# Antibody Fv mutants against addiction module toxin RelE

Target, the bacterial addiction module toxin RelE: MVEKRLLWSGTSKADLKAFPADARRVAGYQLWLVQLGRNPDDWKPLPTVGIGVKEIRIHTGREHRVIYIASFGEGIYVLHAFEKKTRKTSKPDLELAGSRLREVIRRHRAREAERR

Starting Fv, with heavy (H:) and light (L:) chains each numbered sequentially: VH: DVQLQESGPSLVKPSQTLSLTCSVTGDSITDRSWSWIRKFPGNRLEYMGFVFNPENLGYNPSLKSRISITRDTSKNQYYLDLNSVTTEDTATYYCANRSGYYWGQGTLVTVSA VL: DIVLTQSPATLSVTPGNSVSLSCRASQSIHFLLHWYQQKSHESPRLLIKYASIRVSGIPSRFSGSGSGTDFTLSINSVETEDFGMYFCQQTLNENYTFGGGTKLEIK

All structures and outcomes described here are computed predictions, and none is an experimental measurement.

## H:F52Y

The H:F52Y mutant scores above the starting design and becomes the baseline. H:Phe52 rests against target Trp43 and Pro45, whereas the tyrosine retains only Trp43, and H:Ser99 loses its hydrogen bond to target Asp42. A more polar ring may suit this site, but the contacts do not explain the gain.

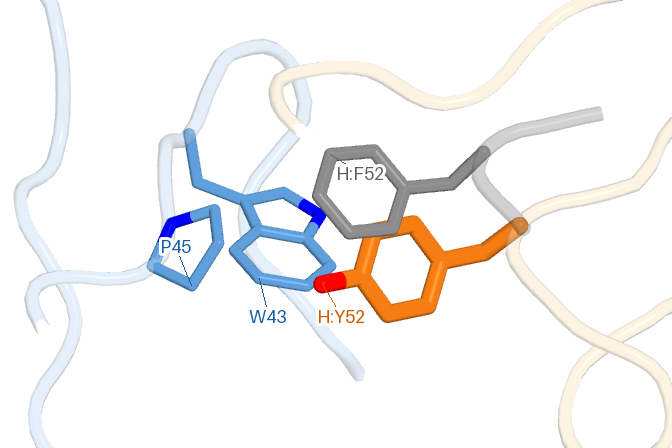
H:F52Y beside target Trp43 and Pro45, with the old side chain gray, the new one orange and target residues blue. In every panel, a dashed line is a polar contact in that particular model; only those that persist from model to model count as bonds in the text.

## H:D31L+L:E94D

H:D31L+L:E94D is expected to hurt greatly. In the baseline, H:Asp31 forms a salt bridge with target Lys44, and L:Glu94 forms one with target Arg38. Leucine removes the first charge and aspartate shortens the reach of the second. The mutant cannot be placed reliably on the target, and either replacement could be responsible.

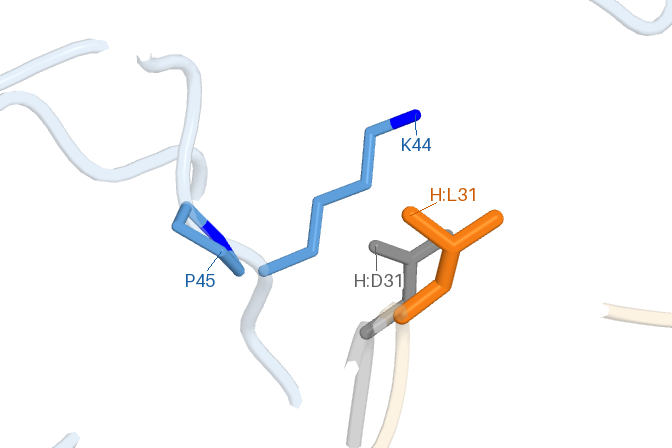
H:D31L with target Lys44 and Pro45.

## H:Y101R

With H:Y101R, the design scores far below the baseline. H:Tyr101 lies against target His59, and the arginine mutant has no dependable modelled orientation. A flexible, charged side chain is probably a poor substitute for the ring here.

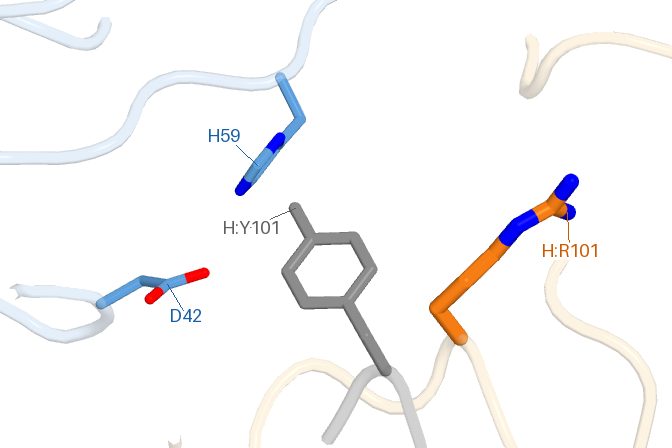
H:Y101R near target Asp42 and His59.

## H:D31I

H:D31I scores far below the baseline. Besides pairing with target Lys44, H:Asp31 makes a backbone hydrogen bond to target Arg57. The mutant's placement is uncertain, but a branched, nonpolar side chain plausibly fits badly beside these basic residues.

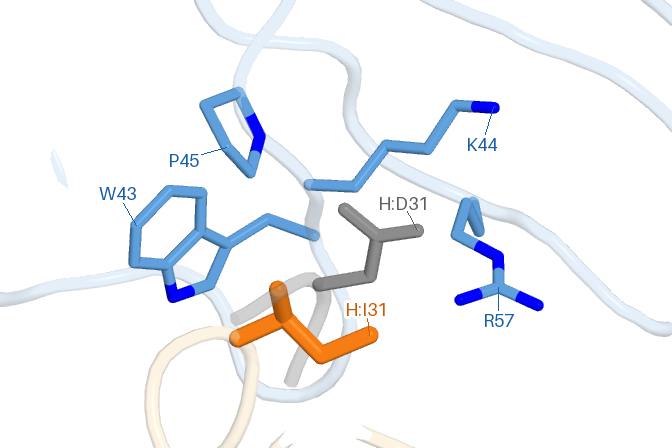
H:D31I among target Trp43, Lys44, Pro45 and Arg57.

## H:D31Y+L:N93Y

The pair H:D31Y+L:N93Y is expected to hurt severely. H:Tyr31 contacts target Lys44 and Pro45 but lacks the aspartate's salt bridge and backbone hydrogen bond. H:Ser99 also parts from target Asp42, and H:Tyr101 from target His59. L:Tyr93, like the asparagine, only grazes target Arg38, so bulk at H:31 is the likelier cause, although it is not tested alone.

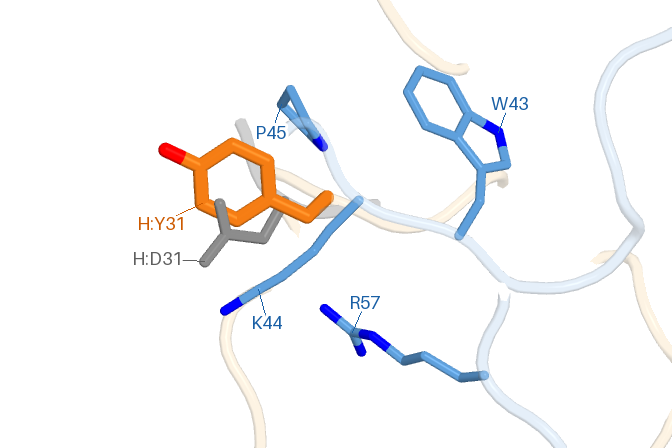
H:D31Y with target Trp43, Lys44, Pro45 and Arg57.

## L:H30L+L:L92Q

L:H30L+L:L92Q scores far below the baseline. Both original residues lean on target Trp32, and L:Leu92 also makes a backbone hydrogen bond to target Arg38. No credible complex emerges for the mutant. Losing a ring at one position and a nonpolar side chain at the other may leave the tryptophan poorly covered.

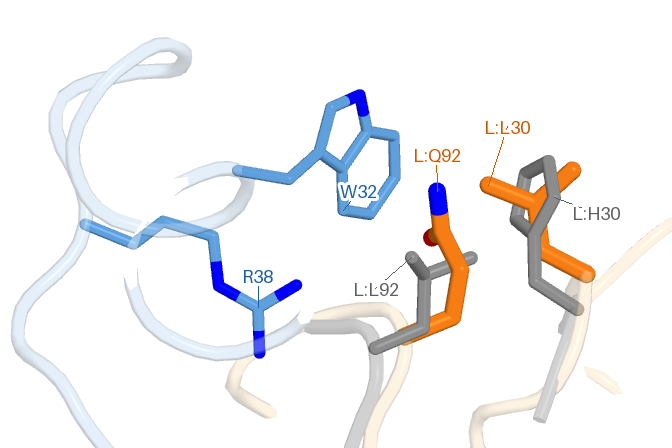
L:H30L+L:L92Q beside target Trp32 and Arg38.

## H:S33L+L:Y50V

The mutant carrying H:S33L+L:Y50V scores far below the baseline. H:Ser33 merely brushes target Trp43, while L:Tyr50 sits against target Val26 and Tyr29 and hydrogen-bonds to target Gln30 and Asp41. Valine has neither the ring nor the hydroxyl for this role. That may be why the Fv is no longer placed with confidence, though H:Leu33 could contribute.

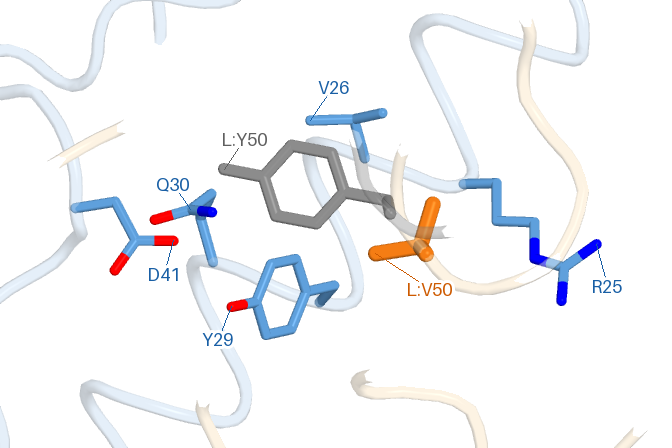
L:Y50V with target Arg25, Val26, Tyr29, Gln30 and Asp41.

## H:D31N+H:R32Y

H:D31N+H:R32Y is expected to help and is carried forward. H:Asn31 keeps the contact with target Lys44 and the backbone hydrogen bond to target Arg57. H:Tyr32 lies against that same arginine without the like charge of H:Arg32, and L:Tyr96 gains a hydrogen bond to target Asp41. The salt bridges to target Lys44 and Asp42 both disappear. Relief of repulsion may offset their loss, and H:31 appears to need a small polar residue more than a charge.

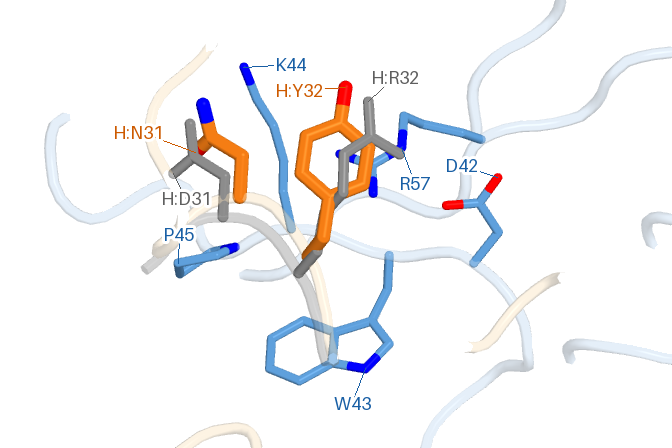
H:D31N+H:R32Y among target Asp42, Trp43, Lys44, Pro45 and Arg57.

## H:Y52M+L:Y50S

H:Y52M+L:Y50S scores far below the new baseline. There, H:Tyr52 meets target Trp43 and Pro45, while L:Tyr50 retains its nonpolar contacts and hydrogen bonds. The mutant yields no trustworthy arrangement. Flexible methionine and small serine presumably fail to replace the broad ring surfaces, but their effects cannot be separated.

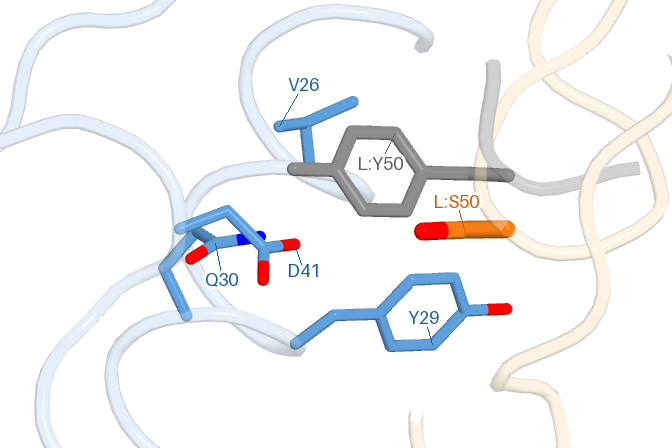
L:Y50S near target Val26, Tyr29, Gln30 and Asp41.

## H:S99A+L:L92Y

H:S99A+L:L92Y is expected to hurt. H:Ala99 keeps the serine's contact with target Asp42 but not Asp41. L:Tyr92 preserves the backbone hydrogen bond to target Arg38, yet both this position and L:His30 lose target Trp32. Target Asp41 also loses its salt bridge to L:Lys49 and hydrogen bond to L:Tyr50. Although L:Leu32 gains contact with target Tyr29, the larger ring at L:92 may unsettle the light chain's fit.

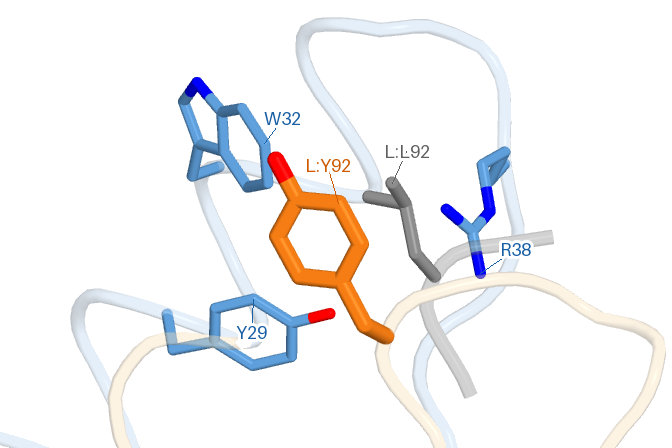
L:L92Y with target Tyr29, Trp32 and Arg38.

## H:Y101R with H:Asn31 and H:Tyr32

Repeated on the current baseline, H:Y101R is expected to hurt greatly. The ring against target His59 is again removed, and the model again fails to settle on a complex. The preference for tyrosine thus holds in both backgrounds.

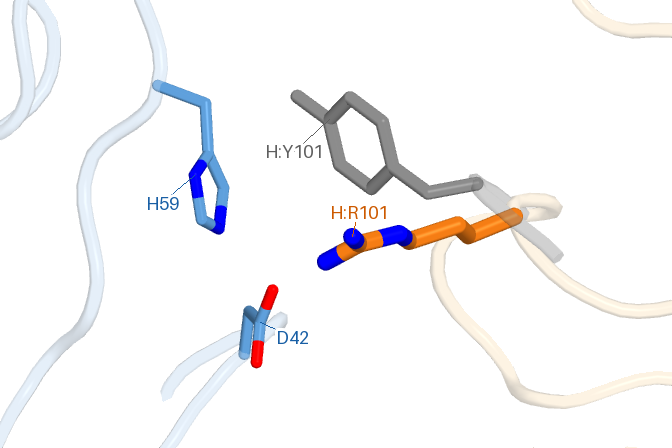
H:Y101R beside target Asp42 and His59.

## H:S99A

Alone, H:S99A scores about level with the baseline and is not retained. Serine touches target Asp41 and Asp42, and alanine only the latter, so the hydroxyl seems dispensable. This points to L:L92Y as the main liability in the earlier pair.

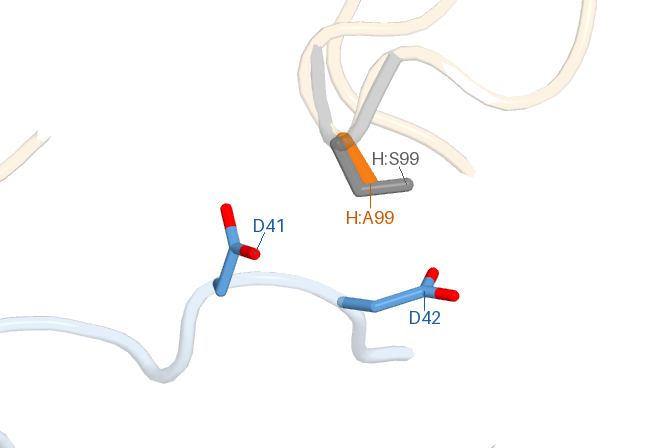
H:S99A with target Asp41 and Asp42.

## H:Y52M+L:I53Q

H:Y52M+L:I53Q scores far below the baseline. It removes the ring beside target Trp43 and Pro45 and puts a polar amide where L:Ile53 meets target Asp22 and Thr60. The resulting complex is too uncertain to interpret. Both mutants containing H:Met52 fare badly, which suggests a need for the ring without isolating it.

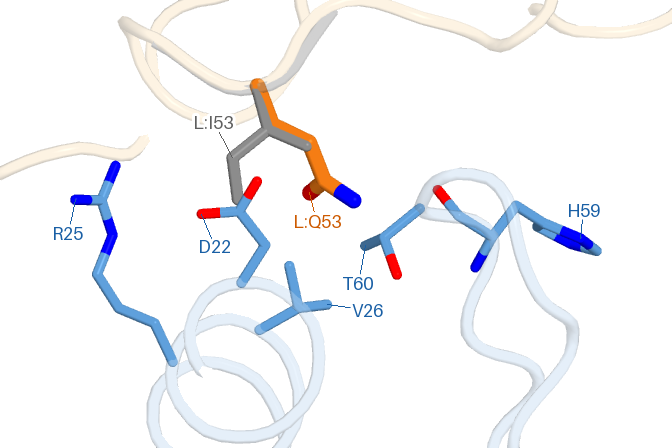
L:I53Q, superimposed on the baseline's pose, with target Asp22, Arg25, Val26, His59 and Thr60.

## L:H30R+L:L32I

L:H30R+L:L32I scores above the baseline and replaces it. L:Leu32 only skims target Trp32 and Leu33, whereas isoleucine settles against target Tyr29. L:Arg30 trades the histidine's contact with target Trp32 for a light touch on that ring and Tyr29. Target Asp41 loses its interactions with H:Ser99, L:Lys49 and L:Tyr96. A better nonpolar fit at target Tyr29 may outweigh these losses, but neither replacement can be credited alone.

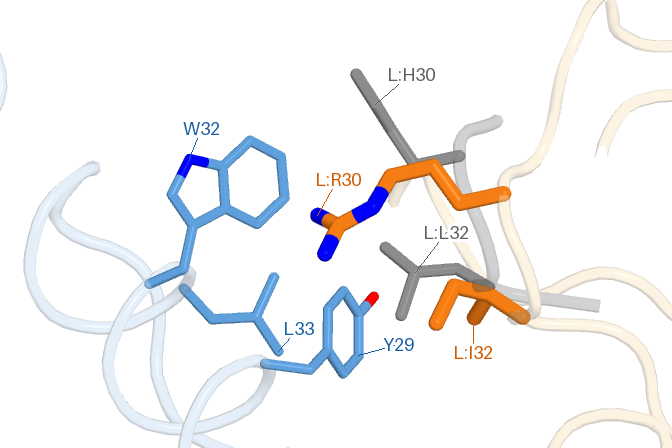
L:H30R+L:L32I near target Tyr29, Trp32 and Leu33.

## H:S99A+L:N93Q

The combination H:S99A+L:N93Q is expected to help, and both replacements join the baseline. H:Ala99 still contacts target Asp42, and L:Gln93 stays at the fringe of target Arg38. The only new feature is a normally unfavorable approach of H:Arg98 to that arginine, so the contacts leave the gain unexplained. The earlier neutrality of H:S99A hints at a role for the glutamine, though the background differs.

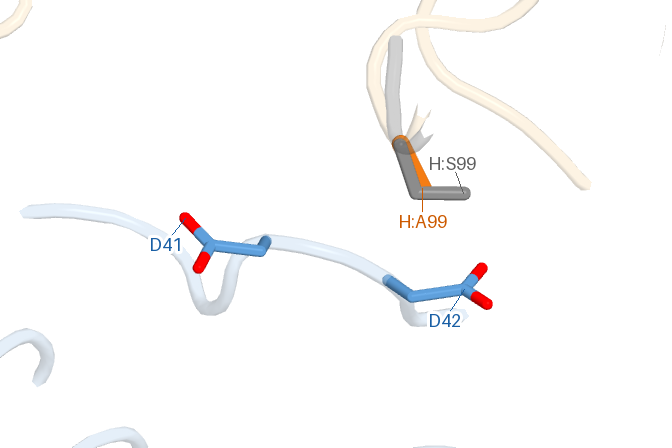
H:S99A beside target Asp41 and Asp42.

## H:Y101N+L:F31E

With H:Y101N+L:F31E, the design scores far below the baseline. H:Tyr101 normally meets target His59, and L:Phe31 lies against target Arg25 and Tyr29. Glutamate could in principle pair with that arginine, but no reliable complex is predicted. Loss of aromatic surface at either position is a plausible cause.

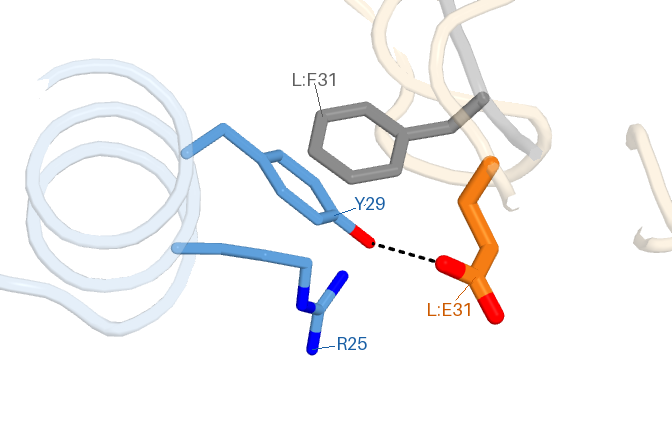
L:F31E with target Arg25 and Tyr29.

## H:N56G

H:N56G is expected to make little difference, and the baseline stands. H:Asn56 hydrogen-bonds to target Asn39, while glycine makes no lasting contact. The bond apparently adds little, perhaps because water serves these amides equally well.

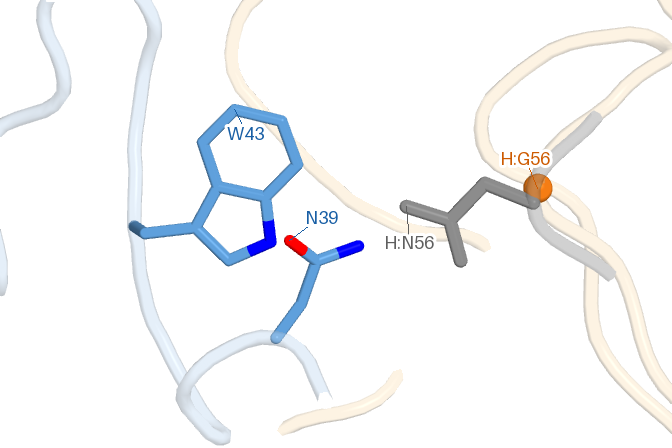
H:N56G near target Asn39 and Trp43.

## H:T30Y

H:T30Y scores on a par with the baseline and is not kept. Threonine scarcely reaches target Pro45, whereas tyrosine rests against it. Aromatic rings often pair well with proline, but this extra contact brings no evident benefit.

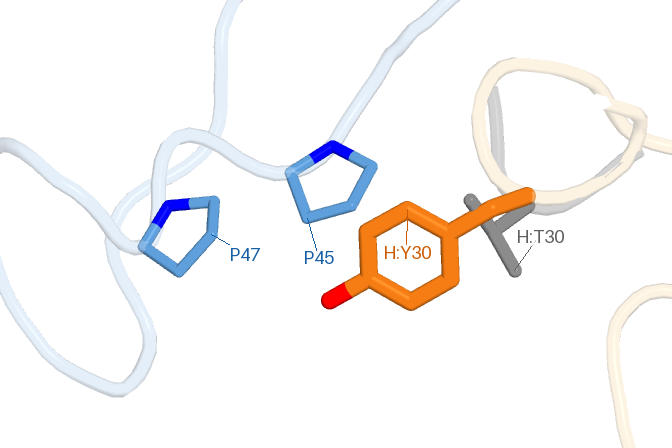
H:T30Y with target Pro45 and Pro47.

## H:D31N+H:R32Y+H:F52Y+H:S99A+L:H30R+L:L32I+L:N93Q

The best design overall carries these seven replacements. It scores far above the starting Fv, and its interface is predicted with confidence.

Final Fv: VH: DVQLQESGPSLVKPSQTLSLTCSVTGDSITNYSWSWIRKFPGNRLEYMGFVYNPENLGYNPSLKSRISITRDTSKNQYYLDLNSVTTEDTATYYCANRAGYYWGQGTLVTVSA VL: DIVLTQSPATLSVTPGNSVSLSCRASQSIRFILHWYQQKSHESPRLLIKYASIRVSGIPSRFSGSGSGTDFTLSINSVETEDFGMYFCQQTLQENYTFGGGTKLEIK

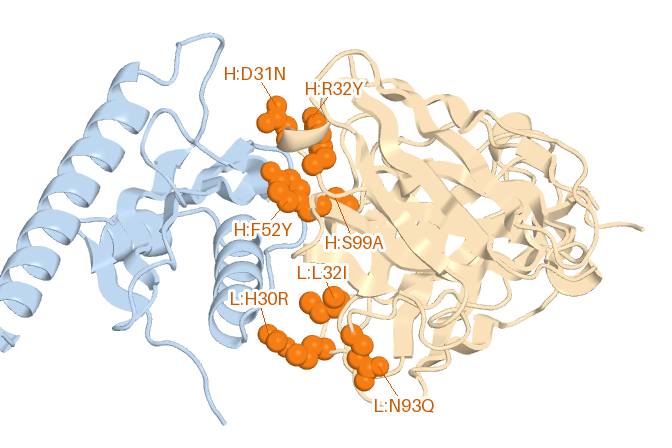
The whole final complex, with the target pale blue, the binder pale orange and side chains that differ from the start as orange spheres.

On the heavy chain, the predictions favor tyrosines facing the target's strands: H:Tyr32 at Arg57, H:Tyr52 at Trp43 and H:Tyr101 at His59. H:31 suits a small polar residue that contacts target Lys44 and keeps the backbone hydrogen bond to target Arg57. H:99 accepts serine or alanine, and H:30 and H:56 tolerate the replacements tried.

On the light chain, where all evidence comes from paired replacements, the favored design covers the target's helical face with aromatic and aliphatic side chains. L:Phe31, L:Ile32, L:Tyr50 and L:Leu92 gather around target Tyr29, with L:Leu92 also reaching target Trp32 and L:Ile53 meeting target Asp22 and Thr60. Polar anchors come from L:Tyr50, bonded to target Gln30 and Asp41, and L:Glu94, paired with target Arg38.

The predictions argue most directly against bulky or nonpolar residues at H:31 and arginine at H:101. Less directly, they disfavor removing the rings at H:52, L:31 and L:50, or exchanging L:Leu92 for glutamine or tyrosine. Well-fitted rings and nonpolar contacts appear to matter more to this target than preserving every salt bridge.